Side-chain swaps in a nanobody against a Streptomyces SseB family protein

The target is an SseB family protein from Streptomyces: MPLADEVAAVHEGQPNPAALIGEFRRTSVLVPLVNDSLMSAELDGIRWIYAFTDEDALSRFAAARGSEPGTEWQYVTAAGARLLDVLIPAMDGPTGVALDAGSEQGAVFPPVAGIVPDSAAVDISNAPHGGNE

The starting binder is a nanobody, numbered sequentially along its chain: QWQLVESGGGLVQAGGSLRLSCTASGFTISNYFMAWYRQTAGNEREWVAFIAYSGGTSYAKSVKGRFTISRDNAKNTVYLQMNSLKPEDTAVYYCATLYFSSRDGGLRTYWGQGTPVTVSS

Predicted starting complex, target first:
Amino acid sequence: MPLADEVAAVHEGQPNPAALIGEFRRTSVLVPLVNDSLMSAELDGIRWIYAFTDEDALSRFAAARGSEPGTEWQYVTAAGARLLDVLIPAMDGPTGVALDAGSEQGAVFPPVAGIVPDSAAVDISNAPHGGNE
Amino acid sequence: QWQLVESGGGLVQAGGSLRLSCTASGFTISNYFMAWYRQTAGNEREWVAFIAYSGGTSYAKSVKGRFTISRDNAKNTVYLQMNSLKPEDTAVYYCATLYFSSRDGGLRTYWGQGTPVTVSS
């Protein structure tokens, strides 16, 4: 089932979170590069990697940010699972994914149990052994 | 127009309980990631709890086991049940959600006005 259909279902009030996460994990997404680094934003203590379902979604984001038409964006392509399971655990702090920013039907994947590995989940502990009980 | 309105804060003795409410208007809370944050004087806001689309819940280590986030979709309201309160829980508590700005596509936090909680020793 396409990722866009699961995102649309959330915005239509019919979320299927397991399907949303599963479709994201199986989907190749575009992650823009800025100065050879993955495009991200820090917001309230969490870093959010920007990811896009296709070039049209990236173009809508670019237009919303005021980029000129025809501007080429550098990006890498990765499966959502690679972002959640490999990239995010390697980051220096709590990190999530912001999918399709600039579109009205975007989604976020926060760094919590069930979405990212426990070592990267803010709700499990200060992984791996920061402030454990 | 979006609005988040917190209520239920107040003064309570250590060991006591409070239930905070956050009622949303202008959007449907089940479609959004909802969170509680708190802020003590002179410090940055810190995350306390959130509730995901699935109803899955997550808590900061300092409140795990004592606080429970929940929601009532019929009332478009998120709750924070706070038990076994300690003086260090004294803060202004904020309800929040993440959204994408229609103006520039950027990820933003929408904040409520906050409700103060004081836990006396």
């Amino acid at each position: 089932m396409p990722l866009a259909d699961e995102v649309a279902a959330v915005h239509e009030g019919q979320p299927n979170p397991a399907a949303l996460i599963g479709e994201f994990r199986r989907t190749s997404v575009l992650v823009p590069l800025v100065n050879d680094s993955l495009m991200s934003a820090e917001l309230d203590g969490i870093r959010w990697i920007y990811a896009f379902t296709d070039e049209d979604a990236l173009s809508r984001f670019a237009a919303a940010r005021g980029s000129e038409p025809g501007t080429e964006w550098q990006y890498v392509t990765a499966a959502g699972a690679r972002l959640l399971d490999v990239l995010i655990p390697a980051m220096d702090g709590p990190t999530g994914v912001a999918l399709d920013a600039g579109s009205e039907q975007g989604a976020v994947f926060p760094p919590v149990a069930g979405i990212v590995p426990d070592s990267a989940a803010v709700d499990i502990s200060n992984a791996p052994h920061g402030g454990n009980e | 127009q979006w609005q988040l309105v917190e209520s239920g804060g107040g003064l309570v003795q250590a060991g006591g309980s409070l239930r905070l409410s956050c009622t949303a208007s202008g959007f449907t809370i089940s479609n959004y990631f909802m969170a509680w944050y708190r802020q003590t004087a002179g410090n940055e806001r810190e995350w306390v709890a959130f509730i995901a689309y699935s109803g899955g819940t997550s808590y900061a280590k300092s409140v795990k086991g004592r606080f429970t986030i929940s929601r009532d979709n019929a009332k478009n309201t998120v709750y924070l049940q706070m038990n076994s309160l300690k003086p260090e829980d004294t803060a202004v508590y904020y309800c929040a959600t993440l959204y994408f700005s229609s103006r520039d596509g950027g990820l933003r936090t929408y904040w409520g006005q906050g409700t103060p909680v004081t836990v006396s020793s």

Nothing here is measured in an experiment; structures and binding effects alike are computational predictions.

Problem. To begin with a basic question, what does S54L, in the binder's CDR2, do to affinity for the target?

Solution. It reduces predicted affinity. Neither this design nor the starting one can be placed reliably on the target, so no contact explains why leucine fares worse than the small, polar serine. The starting design remains the parent, the best so far and the basis for the next swap.

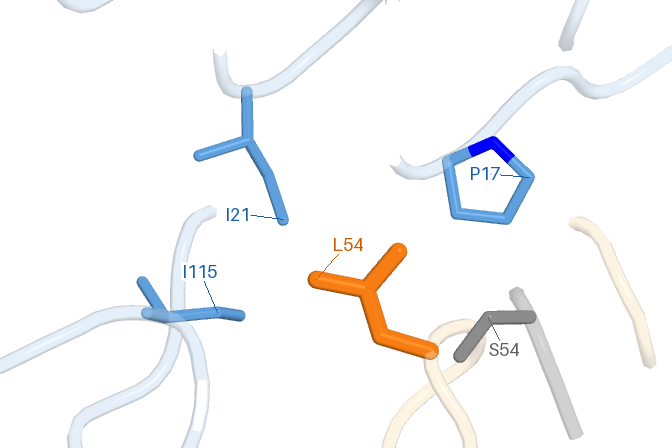
S54L near target P17, I21 and I115, with the old side chain in gray, the new one in orange and target residues in blue. Throughout, dashed lines are the polar contacts of just the one model drawn; only those that persist from model to model count as bonds in the text.

Problem. How does G105Q, in the binder's CDR3, affect complex formation?

Solution. Complex formation is predicted to be disfavoured. Glutamine adds a long polar side chain and restricts the backbone, but the binding geometry is uncertain both before and after, so the cause stays open. Glycine is kept.

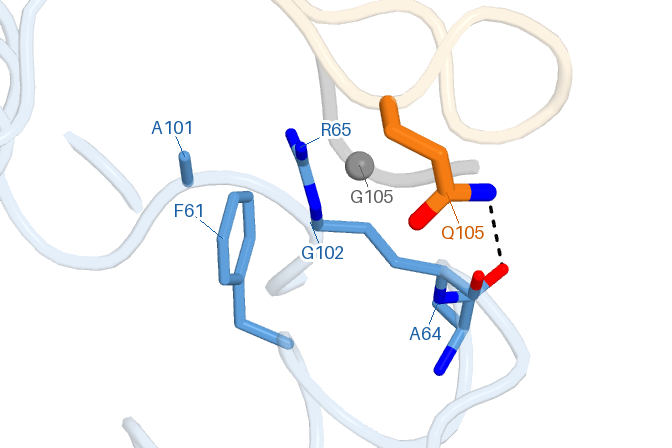
G105Q with target F61, A64, R65, A101 and G102.

Problem. Is binding lower or higher after S54G in CDR2?

Solution. Higher, by prediction. The binder now settles into a defined position, with its G54 just brushing target P15 and P17. Since leucine does worse than serine and glycine does better, this spot may have little room for a side chain, or the loop may need glycine's flexibility. The S54G design becomes the parent.

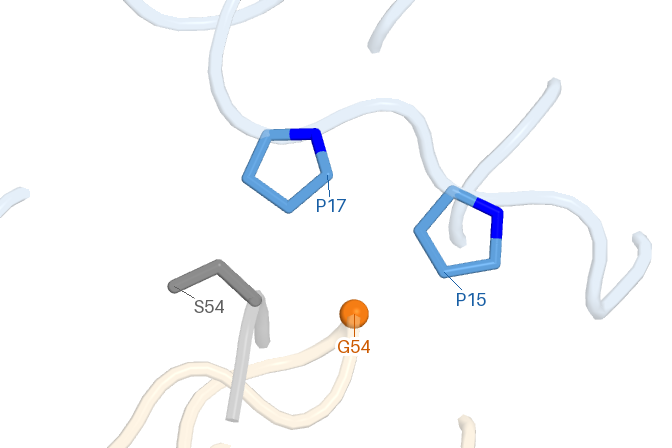
S54G beside target P15 and P17.

Problem. Does F100L, in CDR3, raise binding?

Solution. It doesn't; it lowers predicted binding sharply. In the parent, binder F100 lies against target A98, A101 and G106, and with leucine the complex no longer has a dependable arrangement. Such small target residues probably offer a shallow surface that a flat ring covers better than a branched chain. Phenylalanine stays.

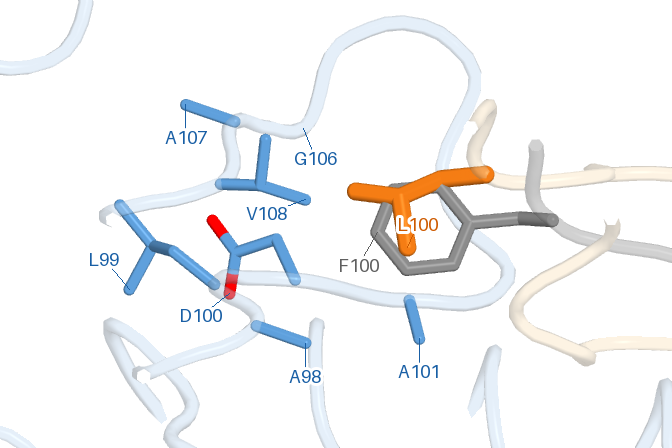
F100L with target A98 to A101 and G106 to V108.

Problem. Does G106Q, also in the binder's CDR3, hurt or help binding?

Solution. It is predicted to hurt. The glycine grazes target Y50 and F61, and glutamine keeps those faint contacts while adding another with target R65. The contacts do not explain the loss, though the loop may bend in a way that suits glycine. The swap is dropped.

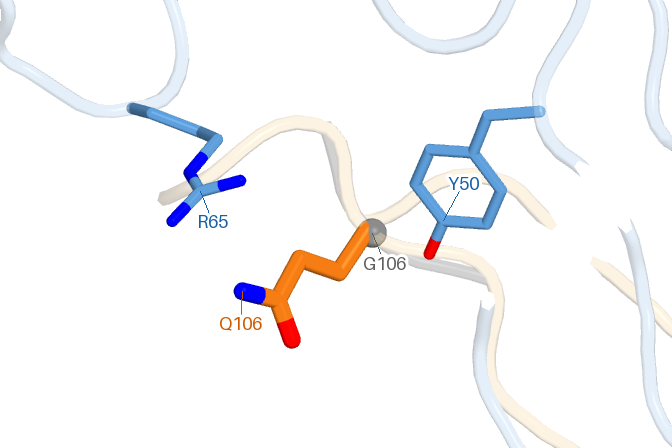
G106Q near target Y50 and R65.

Problem. Is the design with L107Y in CDR3 a stronger binder than the parent?

Solution. No, it is predicted to be far weaker. Binder L107 nestles against target L43, W48 and Y50, and its backbone forms a hydrogen bond with that Y50. With tyrosine, no convincing binding geometry remains. A longer, rigid side chain with a polar tip probably fits this hydrophobic site poorly, and the parent keeps leucine.

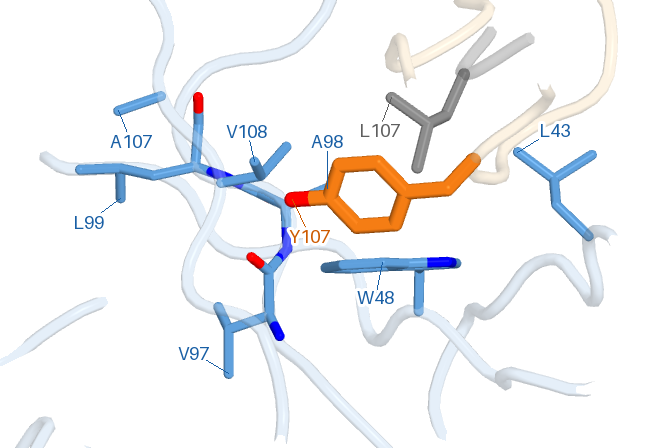
L107Y laid onto the parent's pose, among target residues including L43, W48, A98 and V108.

Problem. What does Y53M, in CDR2, do to affinity?

Solution. It greatly reduces computed affinity. Binder Y53 rests against target V10 and P15 and makes a hydrogen bond to the backbone of target V108, whereas the methionine design cannot be placed with any certainty. Methionine is hydrophobic but has neither ring nor hydroxyl, so it probably cannot do both jobs. Tyrosine is retained.

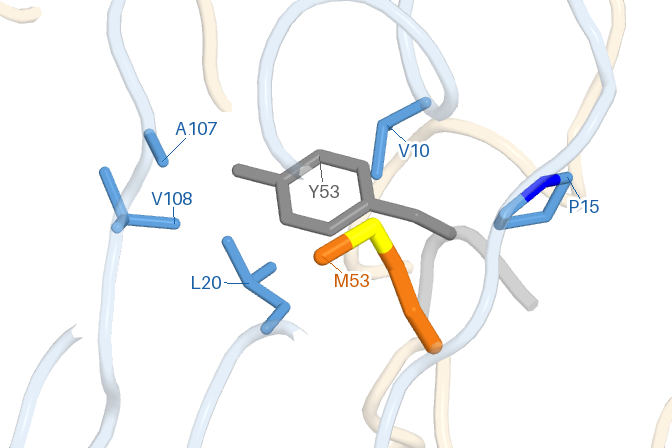
Y53M with target V10, P15, L20, A107 and V108.

Problem. What should we expect of complex formation after D104Y in CDR3?

Solution. It is predicted to be strongly disfavoured. Binder D104 only skims target F61, A64 and R65, yet replacing it leaves the binder without a settled position. Such light contact hardly explains so large a loss. The negative charge may complement target R65, or tyrosine may be too bulky for the loop. The parent is unchanged.

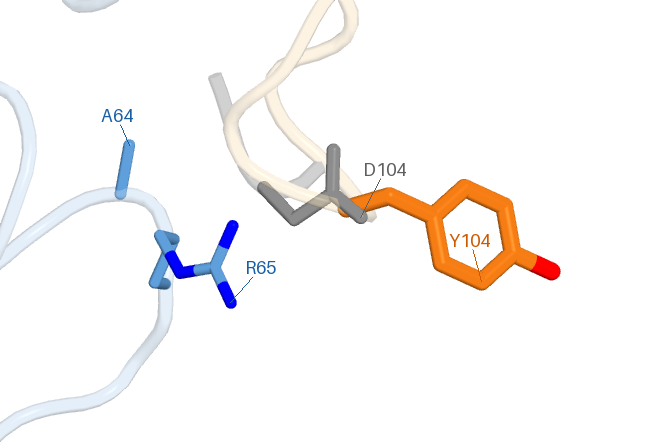
D104Y beside target A64 and R65.

Problem. Is binding lower or higher after L107V in CDR3?

Solution. Much lower, as modelled. Leucine's packing against target L43, W48 and Y50, along with its backbone hydrogen bond, gives way to an ill-defined complex. Valine is also hydrophobic, but it is shorter and branches next to the backbone. Taken with L107Y, this suggests a site sensitive to size and shape in both directions. Leucine stays.

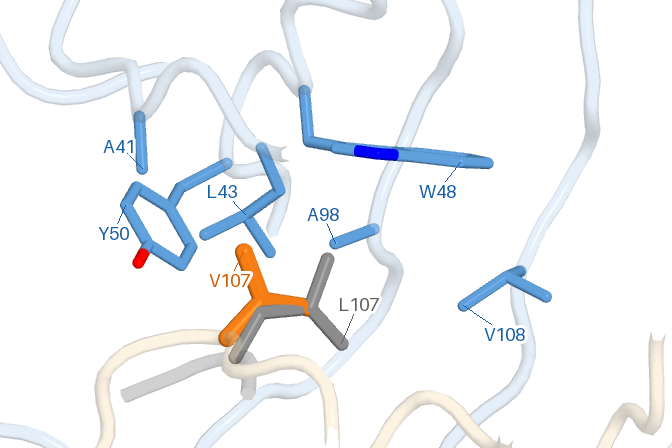
L107V among target A41, L43, W48, Y50, A98 and V108.

Problem. Does R108F, in CDR3, raise binding?

Solution. It does, and the predicted gain is large. Arginine and phenylalanine each make only glancing contact with target L43, so the local contacts say little. Elsewhere, binder F50 gains packing against target P110, and binder F100 against target E104 and V108. Meanwhile binder L107 stops packing against target Y50, and binder T109 loses a hydrogen bond to target D44. Trading a flexible, charged side chain for a ring may let the binder seat itself better overall. The parent is now S54G/R108F.

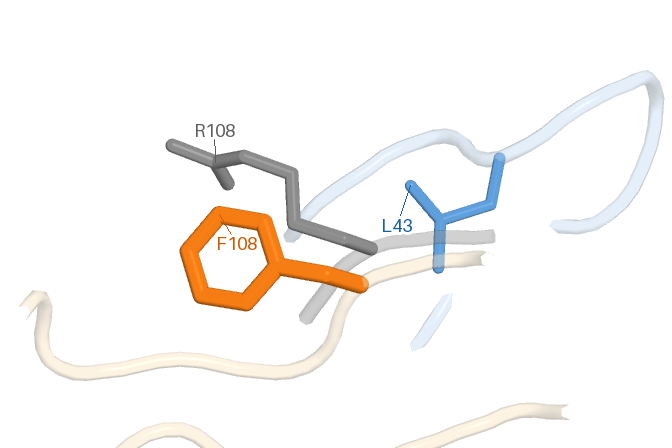
R108F next to target L43.

Problem. Does N31Q, in CDR1, hurt or help binding?

Solution. Neither; predicted binding is about the same. Asparagine sits at the fringe of target V10, H11 and G13. Glutamine, one carbon longer, leans on target H11 and forms a hydrogen bond with its backbone. The closer contact brings no clear benefit, perhaps because a longer side chain costs more to hold still. The parent keeps N31.

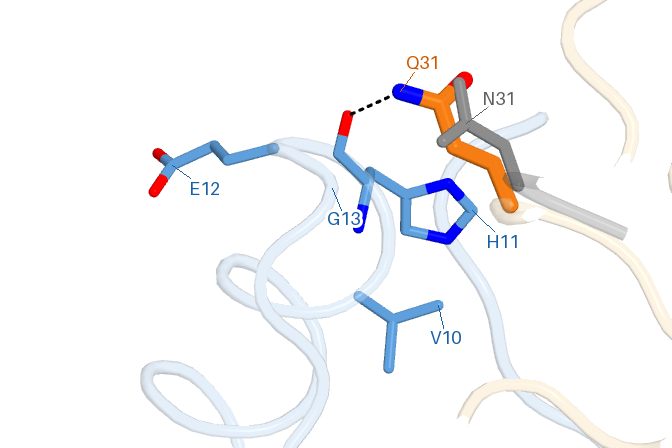
N31Q with target V10, H11, E12 and G13.

Problem. Is the design with A52F in CDR2 a stronger binder than the parent?

Solution. Yes, it is expected to be stronger. Alanine makes no lasting contact with the target, while phenylalanine reaches target P17, I21, P110 and I115. The ring appears to fill a hydrophobic hollow that alanine leaves vacant. Binder N31 also gains hydrogen bonds to the backbone of target H11 and G13, and binder L98 meets target V108, although the backbone of binder D104 loses its hydrogen bond to target R65. The parent becomes A52F/S54G/R108F.

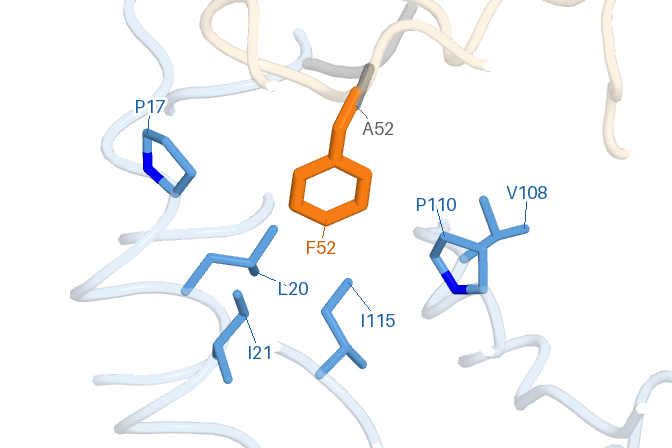
A52F among target P17, L20, I21, V108, P110 and I115.

Problem. What does F33W, in CDR1, do to affinity?

Solution. It reduces modelled affinity. Binder F33 sits against target V108 and P110. Tryptophan keeps both and extends to target W48, and binder S58 gains a hydrogen bond to target D123. These additions do not account for a loss; the larger ring may crowd its surroundings. Phenylalanine is kept.

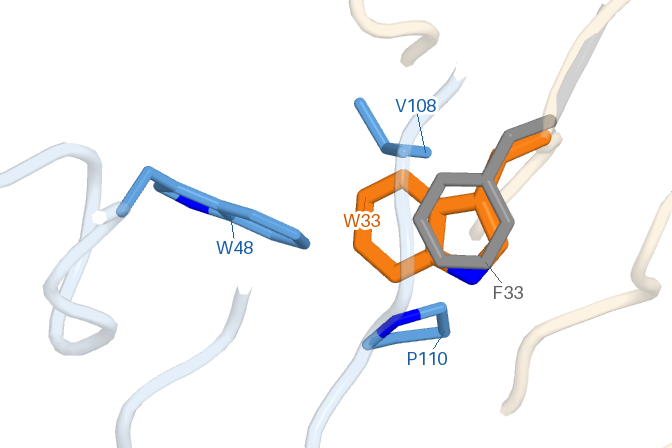
F33W with target W48, V108 and P110.

Problem. How does the binder swap F50A, in CDR2, affect complex formation?

Solution. Complex formation is predicted to be disfavoured. The phenylalanine covers target I46, P110 and V112, and alanine holds on to none of them. Binder F52 also loses target I21, and binder N31 loses its hydrogen bond to the backbone of target H11. A new hydrogen bond from binder S58 to target D123 apparently cannot make up for the uncovered hydrophobic patch. The swap is set aside.

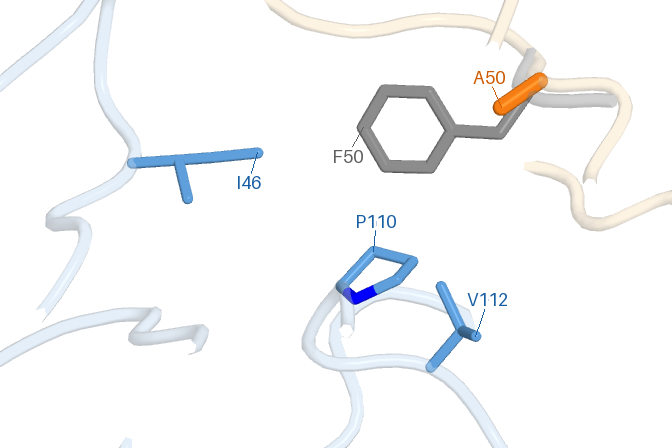
F50A with target I46, P110 and V112.

Problem. Is binding lower or higher after F100M in CDR3?

Solution. Far lower, in the prediction. Methionine keeps the ring's contacts with target A98, A101, G106, A107 and V108, but misses target D100 and E104. Further along the loop, binder S102 loses its packing against target S103 and its hydrogen bond to target E104, and the backbone of binder G105 lets go of target R65. With leucine also faring badly here, the ring seems to matter for covering this surface and perhaps for bracing CDR3. Binder F100 stays.

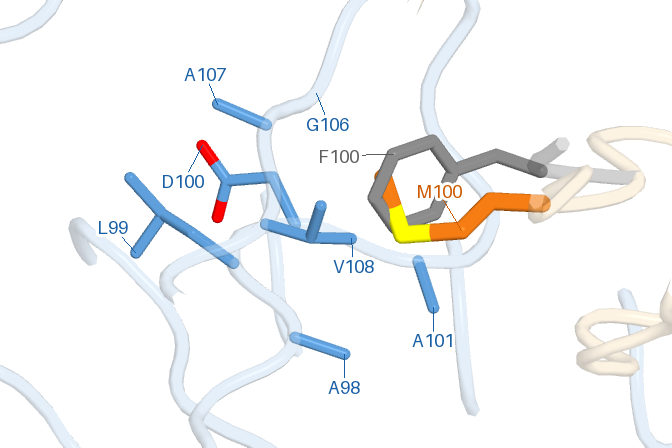
F100M with target A98 to A101 and G106 to V108.

Problem. Does G105Q in CDR3 raise binding when made in the present parent?

Solution. It doesn't; it lowers predicted binding, as it does in the starting design. Glutamine preserves the backbone hydrogen bond to target R65 and adds packing against that residue. Binder F33 gains target W48 and binder L107 regains target Y50, but binder F100 loses contact with target E104, A107 and V108. Both results fit a loop that prefers glycine here, and in this parent the swap may shift F100 out of place. Glycine remains.

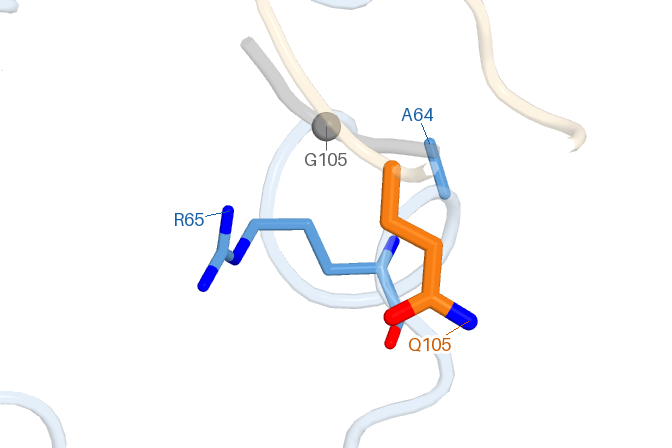
G105Q near target A64 and R65, with the old binder laid onto the new pose.

Problem. Does S58G, in CDR2, hurt or help binding?

Solution. It is predicted to hurt. Serine fits against target V112 and D123, whereas glycine keeps only a trace of contact with D123, and binder F50 loses its packing against target I46. Even this small side chain seems to support the surrounding interface, so serine is retained.

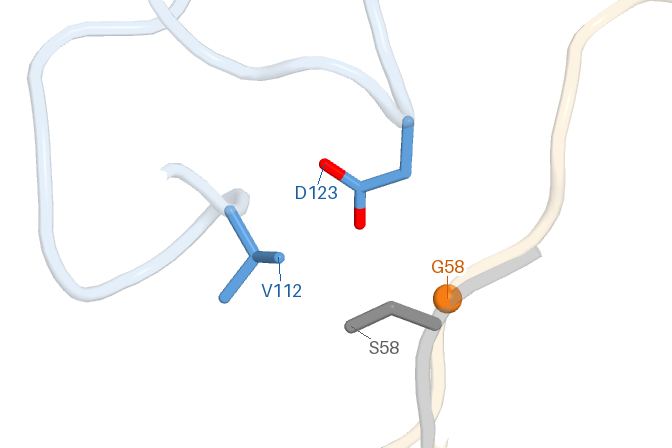
S58G beside target V112 and D123.

The best design overall carries A52F/S54G/R108F. It is predicted to bind far better than the starting nanobody, with a confidently modelled interface.

Its sequence is: QWQLVESGGGLVQAGGSLRLSCTASGFTISNYFMAWYRQTAGNEREWVAFIFYGGGTSYAKSVKGRFTISRDNAKNTVYLQMNSLKPEDTAVYYCATLYFSSRDGGLFTYWGQGTPVTVSS

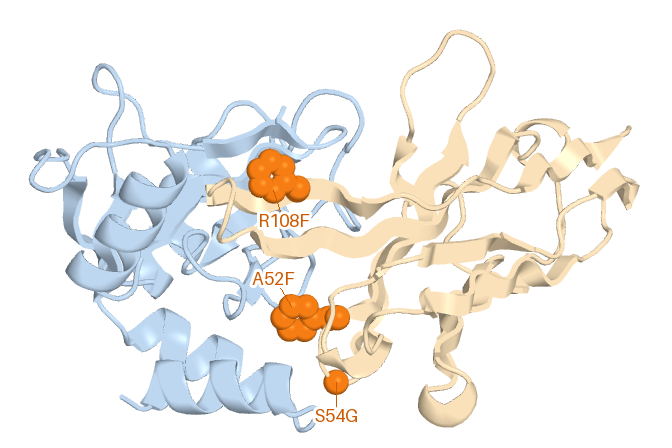
The whole final complex, with the target in pale blue, the binder in pale orange and the A52F/S54G/R108F positions as orange spheres.

What, then, does this target want from a binder? The predictions favour well-fitted hydrophobic side chains on CDR2 and CDR3. In CDR2, that means phenylalanines at binder positions 50 and 52 around target P110, and tyrosine at 53 to combine packing with a hydrogen bond to the backbone of target V108. In CDR3, it means phenylalanine at 100 across target A98, A101 and G106, and leucine at 107 against target L43 and W48. Phenylalanine is also much preferred to arginine at binder position 108, although it makes little direct contact.

Around this core, the predictions favour glycine at binder positions 54, 105 and 106, serine at 58, aspartate at 104 and phenylalanine at 33, while either asparagine or glutamine serves at 31. They argue against taking the rings from binder positions 50, 53 and 100, resizing L107, or adding bulk at F33, D104 or those glycines, even where the larger residue touches more of the target.